# Nanobody design against ribonuclease P protein

This site asks a binder to satisfy charged and greasy surfaces at once. Exposed aromatic side chains lie among arginines, a lysine and a glutamate, so a partner must cover nonpolar patches without stranding a charge. The target is the protein component of ribonuclease P from Planctomycetia, and the binder is a nanobody (VHH).

Target sequence: MAFRFQKSDRLLTSFEFQRVYESGMHAADDTLVVIVSPNSLAISRLGLAVSRKAGNAVMRNCWKRRIREAFRTTRSDFPIGLDIVVRPRKGGTPDSRLIHQSLSRLINKASKKTDSQSSSGGMTG

Starting nanobody: QVKLQESGGGLVQPGGSLRLSCASSVPIDDFVIMGWYRQAPGKQRELVAGIFDDGRTVYADSVKGRFTISRDDAKNTVFLQMNSLTTEDTAVYYCNALYIDDDTRERYWGQGTQVTVSS

In silico complex, binder last:
């Protein structure tokens, strides 16, 4: 029985979002912006940052549902141990096929940046 | 291009209050997070508070419960209400904004405003 795999795998606190923005590496395409930061857990977690610029409540909920579904269906395609913030790209559409294609590709692209030696603090722009 | 202008700093007695403002030359909903950092003499710059474009807020433990960050998108301004100030809050306070787009990650800083808490 796989009840532990069925729990919500989400970022819970604003401090967790801040840490990812502060120290994370990003990748983007026409559909999504993804920011990732290593965590110390045996799982990867998802944080959704869907602002009012993504549309009305119906549209924002559509983005959230489709990003969550893509996360669940593609998580075997990217590393464990990442905190992942996902945002709609400005002007993007919440198309399930595009989100699915973009999510794993962008997570892997951003995570490769975290594997490189980084000596700078996250405060530089 | 992007300019952040702080105001509202000054000299205040312990236990007093100040309200900082940070005006942006561009719409603040363009930034994923805006906030305040501070730097005391001889110390490293540290996060004080942040506000995300989805409305979430974050605070350093040392200011939680005493400081409140807020935003007014119509005025392109972020505010920091600082209550129950102590001498440990004496620092230059810097407004900061993070922009993330396609190929670009840019962090913008204001020039800073001095806050001095002394009896």
């Amino acid at each position: 029985m796989a009840f532990r795999f069925q729990k919500s795998d989400r970022l819970l606190t604003s401090f967790e979002f801040q840490r990812v923005y502060e120290s994370g590496m990003h990748a983007a395409d026409d559909t999504l912006v993804v920011i990732v930061s290593p965590n110390s857990l045996a799982i990867s977690r998802l944080g959704l940052a869907v602002s009012r610029k993504a549309g009305n409540a119906v549209m924002r909920n559509c983005w959230k549902r489709r990003i969550r579904e893509a996360f669940r269906t593609t998580r075997s395609d990217f590393p464990i141990g990442l905190d992942i913030v996902v945002r709609p790209r400005k002007g993007g559409t919440p198309d399930s096929r595009l989100i699915h294609q973009s999510l794993s590709r962008l997570i892997n692209k951003a995570s490769k940046k975290t594997d490189s030696q980084s000596s700078s603090g996250g405060m530089t722009g | 291009q992007v300019k952040l202008q702080e105001s509202g700093g000054g000299l205040v007695q312990p236990g007093g209050s100040l309200r900082l403002s940070c005006a942006s030359s561009v719409p603040i909903d363009d930034f994923v997070i805006m906030g305040w950092y501070r730097q005391a003499p001889g110390k490293q710059r540290e996060l004080v508070a942040g506000i995300f474009d989805d409305g979430r807020t974050v605070y350093a433990d040392s200011v939680k419960g005493r400081f409140t960050i807020s935003r007014d998108d119509a005025k392109n301004t972020v505010f920091l209400q600082m209550n129950s100030l102590t001498t440990e809050d004496t620092a230059v306070y810097y407004c900061n904004a993070l922009y993330i787009d396609d190929d670009t990650r840019e962090r913008y800083w204001g020039q800073g405003t001095q806050v001095t808490v002394s009896s």

All structures and effects on binding here are computed predictions, presumably reasonable guesses, and none has been measured. Numbering runs sequentially along each chain and follows no antibody scheme. Each variant makes one change to the template, the best binder so far.

## 1. Gly55Asp

Gly55 in CDR2 has no steady contact with the target. If Gly55Asp is introduced, binding is predicted to improve. The aspartate forms a salt bridge with the target's Arg52, probably exploiting a charge that glycine cannot engage. Asp55 joins the template.

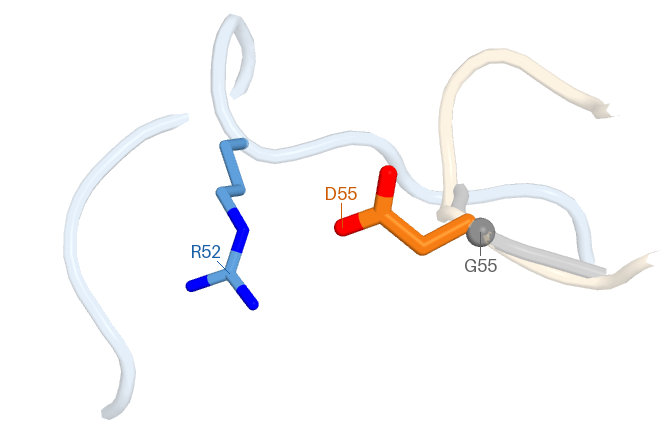
Gly55Asp beside target Arg52, with the old side chain in gray, the new one in orange and target residues in blue. Each close-up shows one of several predicted models, with close polar atoms joined by dashes; the text goes by what most predictions agree on, which may be fewer bonds.

## 2. Leu98Tyr

Leu98 in CDR3 rests against the target's Tyr21. I'd call Leu98Tyr a heavy loser for predicted binding. The tyrosine lies against target Glu22 instead, other contacts rearrange, and binder Asp101 loses its salt bridge to target Arg89. The ring may be too bulky for leucine's place.

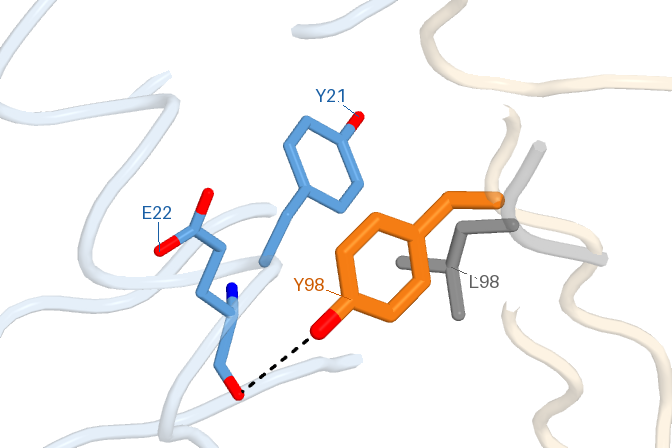
Leu98Tyr with target Tyr21 and Glu22.

## 3. Thr57Gln

Thr57 in CDR2 hydrogen-bonds through its backbone to the target's Ser14. Next to the template, Thr57Gln is expected to bind about equally well. The bond persists, as suits a contact made by the main chain. Thr57 stays.

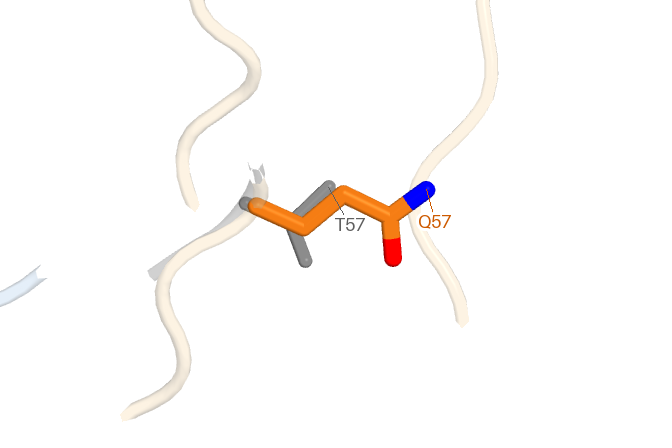
Thr57Gln, with no target residue close enough to draw.

## 4. Thr57Trp

Thr57Trp puts a large ring on the same residue that bonds to target Ser14. With this change, modelled binding stays about the same. Tryptophan only grazes Ser14, suggesting that the hydrogen bond contributes little. Threonine is kept.

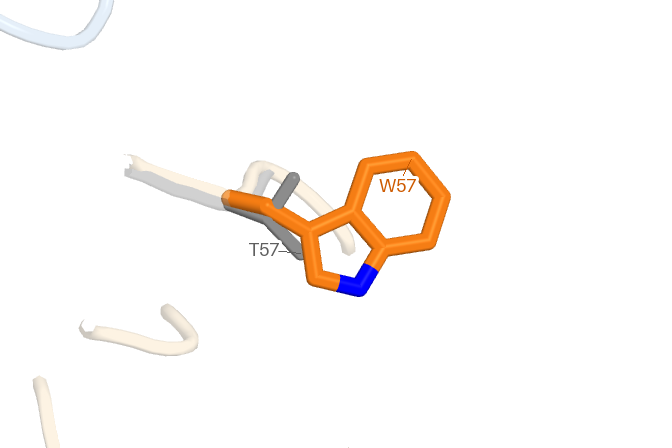
Thr57Trp, with no target residue within drawing range.

## 5. Ile100Val

Ile100 in CDR3 nestles against the target's His26 and Ile35. I'd call Ile100Val a loser by a wide margin for predicted binding. Valine keeps His26 but no longer reaches Ile35, so removing one carbon probably leaves a costly gap in the hydrophobic packing.

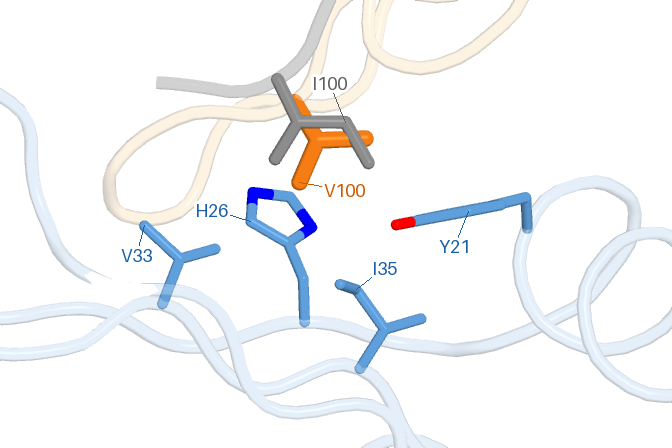
Ile100Val with target Tyr21, His26, Val33 and Ile35.

## 6. Asp55Thr

Asp55 pairs with the target's Arg52. Next to the template, Asp55Thr binds worse in the model. The neutral threonine makes no lasting target contact, and the lost charge pair is a plausible cause.

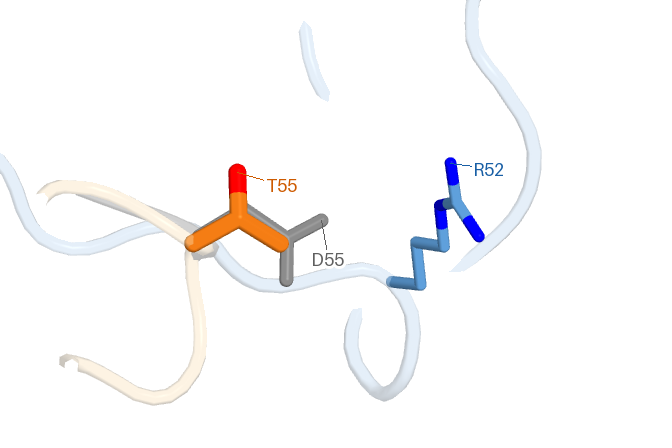
Asp55Thr with target Arg52.

## 7. Val32Ile

Val32 in CDR1 sits against the target's Tyr21 and Arg87. If Val32Ile is introduced, binding is expected to weaken. Isoleucine keeps both partners, but binder Asp53 loses touch with target Ser51. The added carbon may crowd an already filled space.

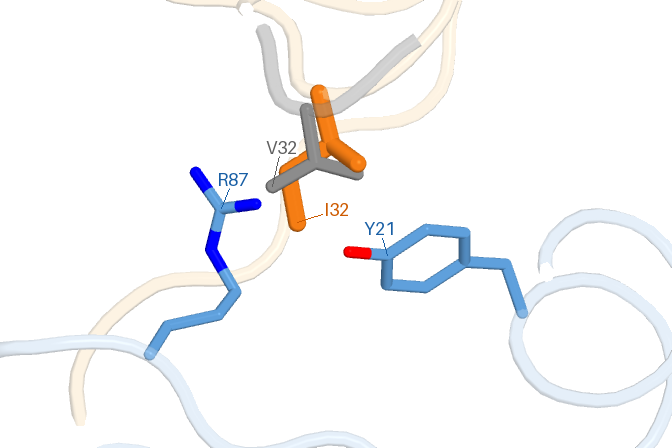
Val32Ile with target Tyr21 and Arg87.

## 8. Asp55Gln

Asp55Gln swaps the carboxylate facing target Arg52 for a longer amide. I'd call it a loser for computed binding. Glutamine only brushes the arginine, so polarity alone does not seem to replace the charge.

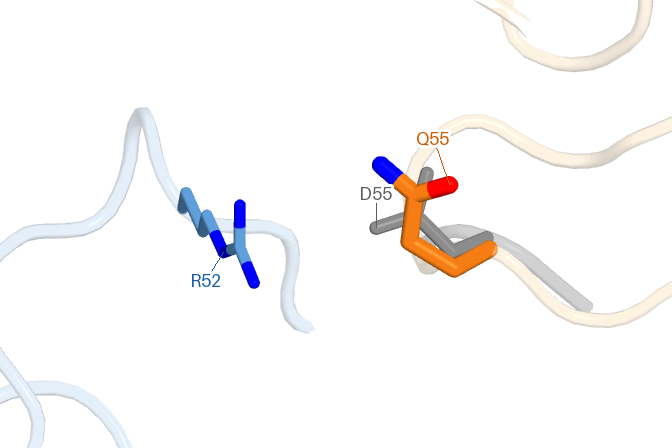
Asp55Gln with target Arg52.

## 9. Asp101Asn

Asp101 in CDR3 makes a salt bridge with the target's Arg89. Next to the template, Asp101Asn is predicted to bind about equally well. Asparagine gives up the bridge and just skims target His26. Neighbouring binder Asp102 may be enough to satisfy Arg89. Asp101 stays.

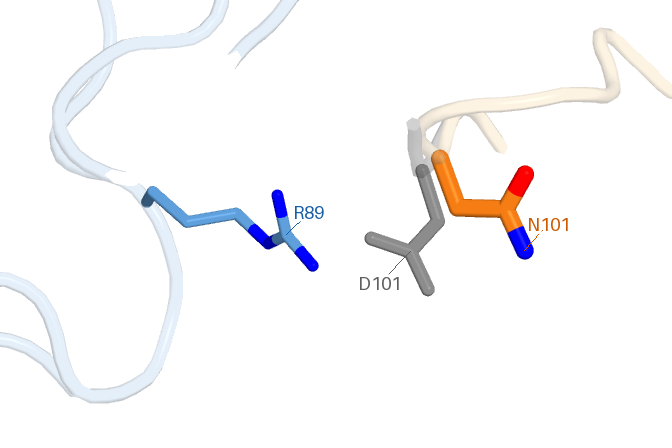
Asp101Asn with target Arg89.

## 10. Asp102Leu

Asp102 in CDR3 also pairs with target Arg89, and its backbone hydrogen-bonds to target His26. If Asp102Leu is introduced, modelled binding improves. Leucine preserves the backbone bond and lies against Arg89. With Asp101 supplying a countercharge, covering the arginine's nonpolar stem may be worth more than another acid. Leu102 joins the template.

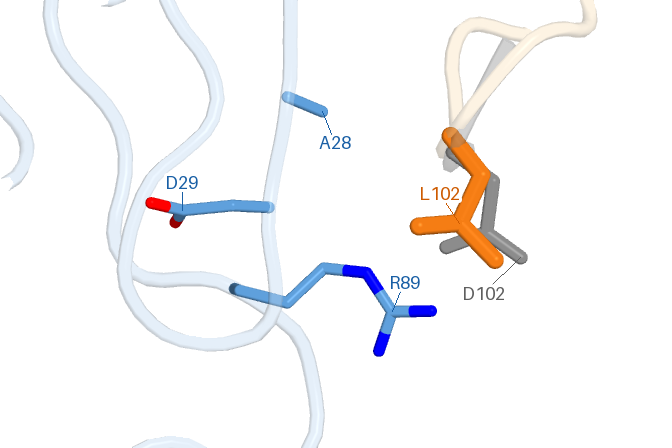
Asp102Leu with target Ala28, Asp29 and Arg89.

## 11. Leu98Pro

Leu98Pro replaces the leucine that contacts target Tyr21 with a rigid ring. I'd call it a severe loser for predicted binding. No reliable bound arrangement emerges, so there are no contacts to interpret. Proline lacks a backbone NH and may distort the base of CDR3.

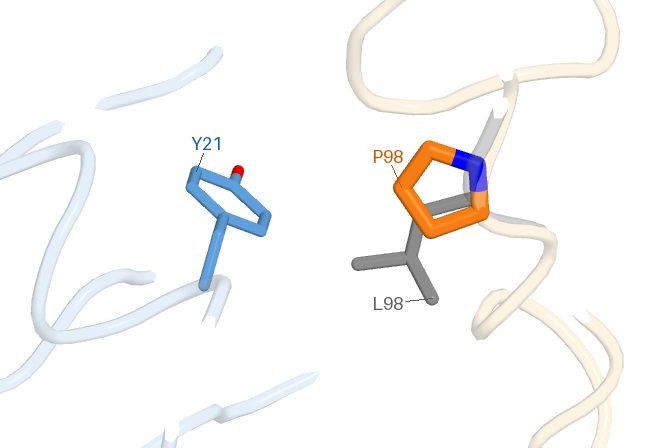
Leu98Pro with target Tyr21.

## 12. Arg105Ile

Arg105 in CDR3 donates hydrogen bonds to the backbone of the target's Tyr21 and Glu22. Next to the template, Arg105Ile is expected to bind worse. Isoleucine meets target His26 and Met123, while binder Leu102 picks up target Ala28. This packing apparently fails to repay the lost bonds.

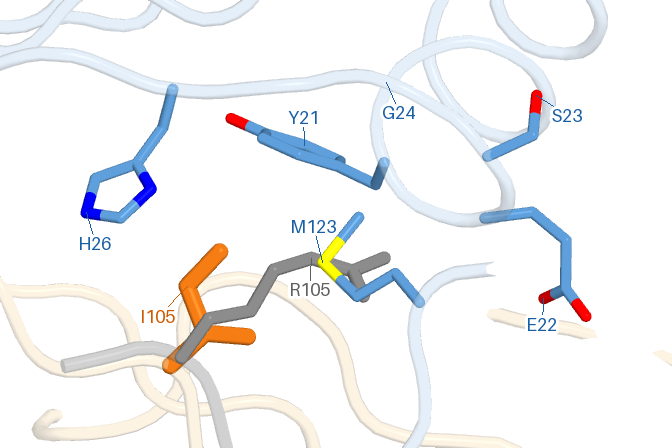
Arg105Ile with target Tyr21, Glu22, Ser23, Gly24, His26 and Met123.

## 13. Asp54Lys

Asp54 in CDR2 lightly touches the target from Leu48 to Ser51. If Asp54Lys is introduced, binding is predicted to weaken. The lysine lands near target Arg52, and repulsion may shift the whole binder. Among other rearrangements, framework residues Tyr37 and Leu47 lose their contacts with target Glu22 and Gln18, respectively.

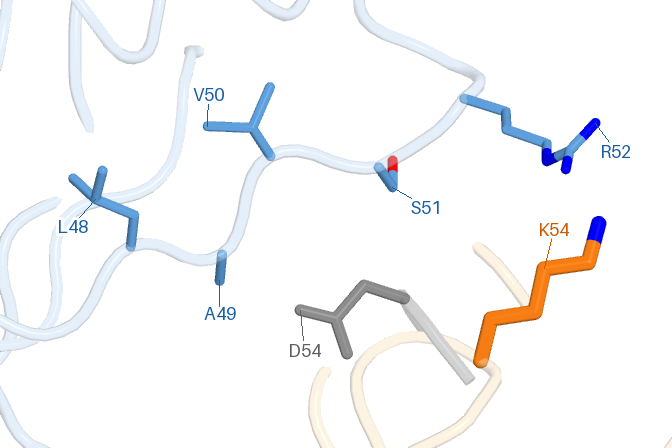
Asp54Lys with target Leu48, Ala49, Val50, Ser51 and Arg52.

## 14. Ile33Gly

Ile33 in CDR1 makes only glancing contact with the target's Gln18 and Tyr21. I'd call Ile33Gly neutral for computed binding. Glycine has no steady partner, and binder Phe52 slips off target Phe17, evidently at little cost. Ile33 is retained.

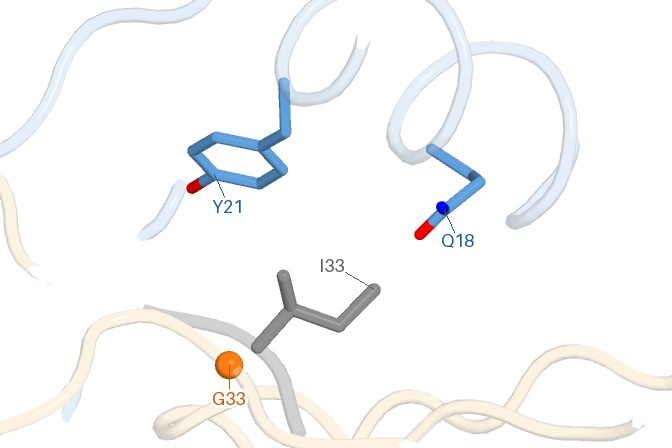
Ile33Gly with target Gln18 and Tyr21.

## 15. Thr104Val

Thr104 in CDR3 hardly reaches the target's His26. Next to the template, Thr104Val binds about equally well in the model. The similarly shaped valine is just as peripheral, so the hydroxyl seems unimportant. Thr104 stays.

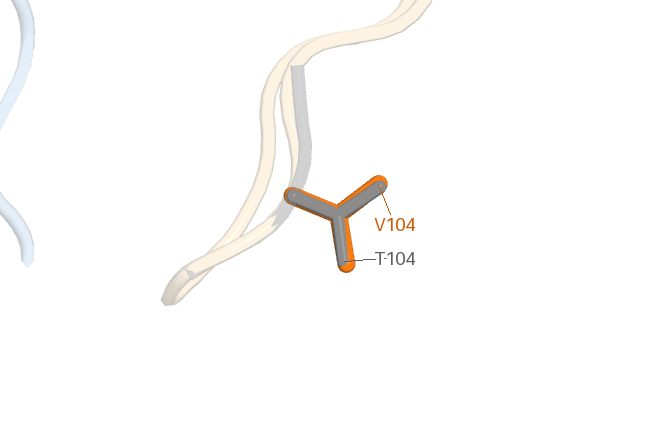
Thr104Val, with no target residue near enough to show.

## 16. Asp55Tyr

Asp55Tyr puts an aromatic ring in place of the acid paired with target Arg52. With this change, binding is expected to stay about the same. Tyrosine finds no steady target partner, and the contacts do not explain why it is tolerated when threonine and glutamine, on an earlier template, are not. The salt bridge cannot be the whole story. Asp55 remains.

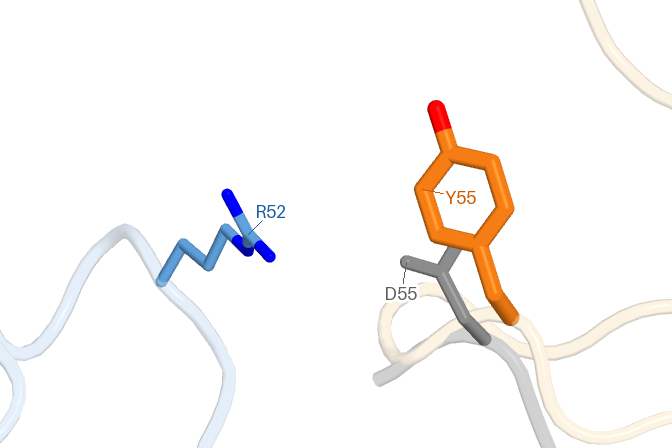
Asp55Tyr with target Arg52.

## 17. Arg105Phe

Arg105Phe removes the guanidinium that bonds to the backbone of target Tyr21 and Glu22. I'd call it neutral for predicted binding. The ring settles against target His26. Binder Arg107 gains a hydrogen bond to the Tyr21 backbone, while binder Arg56 loses its bond to the backbone of target Leu48. Aromatic packing and help from Arg107 may compensate in a way that isoleucine does not. Arg105 is kept.

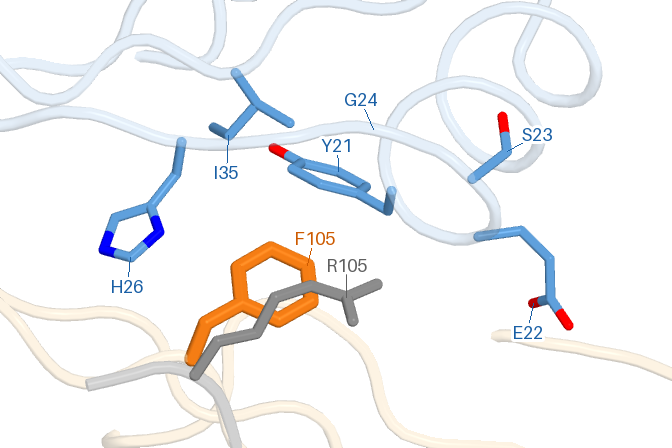
Arg105Phe with target Tyr21, Glu22, Ser23, Gly24, His26 and Ile35.

## 18. Phe52Met

Phe52 in CDR2 covers Ser14, Phe17, Gln18 and Tyr21 on a target helix. Next to the template, Phe52Met is predicted to bind better. Methionine keeps the same partners and binder Ile33 closes onto Gln18, although binder Asp29 loses a salt bridge to target Lys53. A flexible chain may follow the helix surface more closely than a rigid ring. Met52 joins the template.

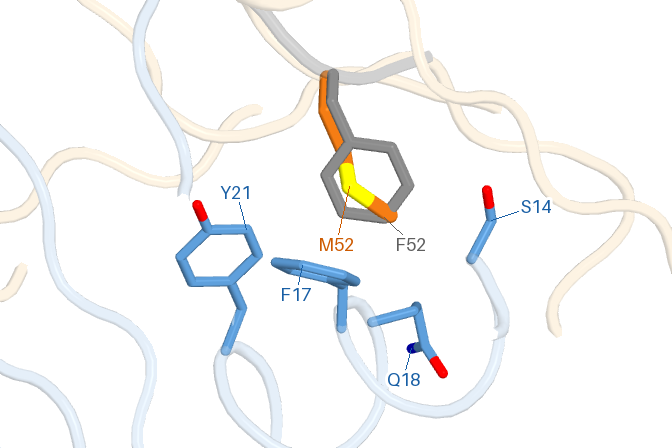
Phe52Met with target Ser14, Phe17, Gln18 and Tyr21.

## The resulting design

The best design combines Gly55Asp, Asp102Leu and Phe52Met. Its interface is modelled with confidence, and it is predicted to bind far better than the starting nanobody.

Final sequence: QVKLQESGGGLVQPGGSLRLSCASSVPIDDFVIMGWYRQAPGKQRELVAGIMDDDRTVYADSVKGRFTISRDDAKNTVFLQMNSLTTEDTAVYYCNALYIDLDTRERYWGQGTQVTVSS

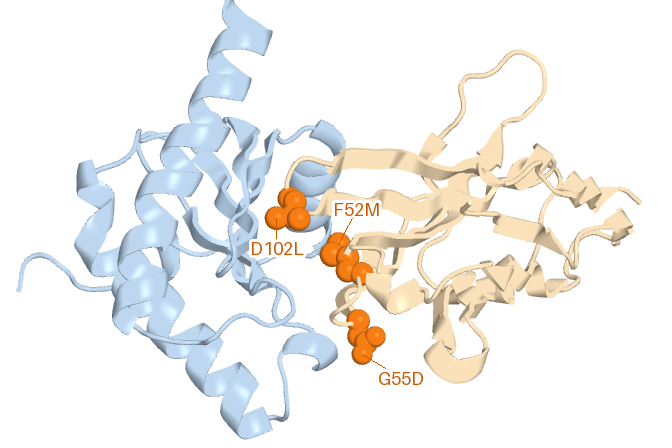
The final complex, with the target in pale blue, the binder in pale orange and the changed side chains as orange spheres.

## What the target wants

The predictions favor closely fitted nonpolar side chains around the target's Phe17, Tyr21, His26 and Ile35. On the binder, that means Val32, Met52, Leu98 and Ile100. Size matters in both directions: avoid tyrosine or proline at 98, valine at 100 and isoleucine at 32.

Around this core, the modelled binder meets positive charges with acids: its Asp30, Asp53, Asp55 and Asp101 pair with target Lys53, Arg87, Arg52 and Arg89, respectively. Near Arg52, the predictions favor aspartate at 55, tolerate tyrosine there, and disfavor threonine or glutamine, as well as lysine at 54. Arg89 seems to need only one acid, with leucine preferred at 102.

At binder position 105, arginine or phenylalanine is favored over isoleucine. Positions 33, 57 and 104 accept the changes tried with little predicted effect.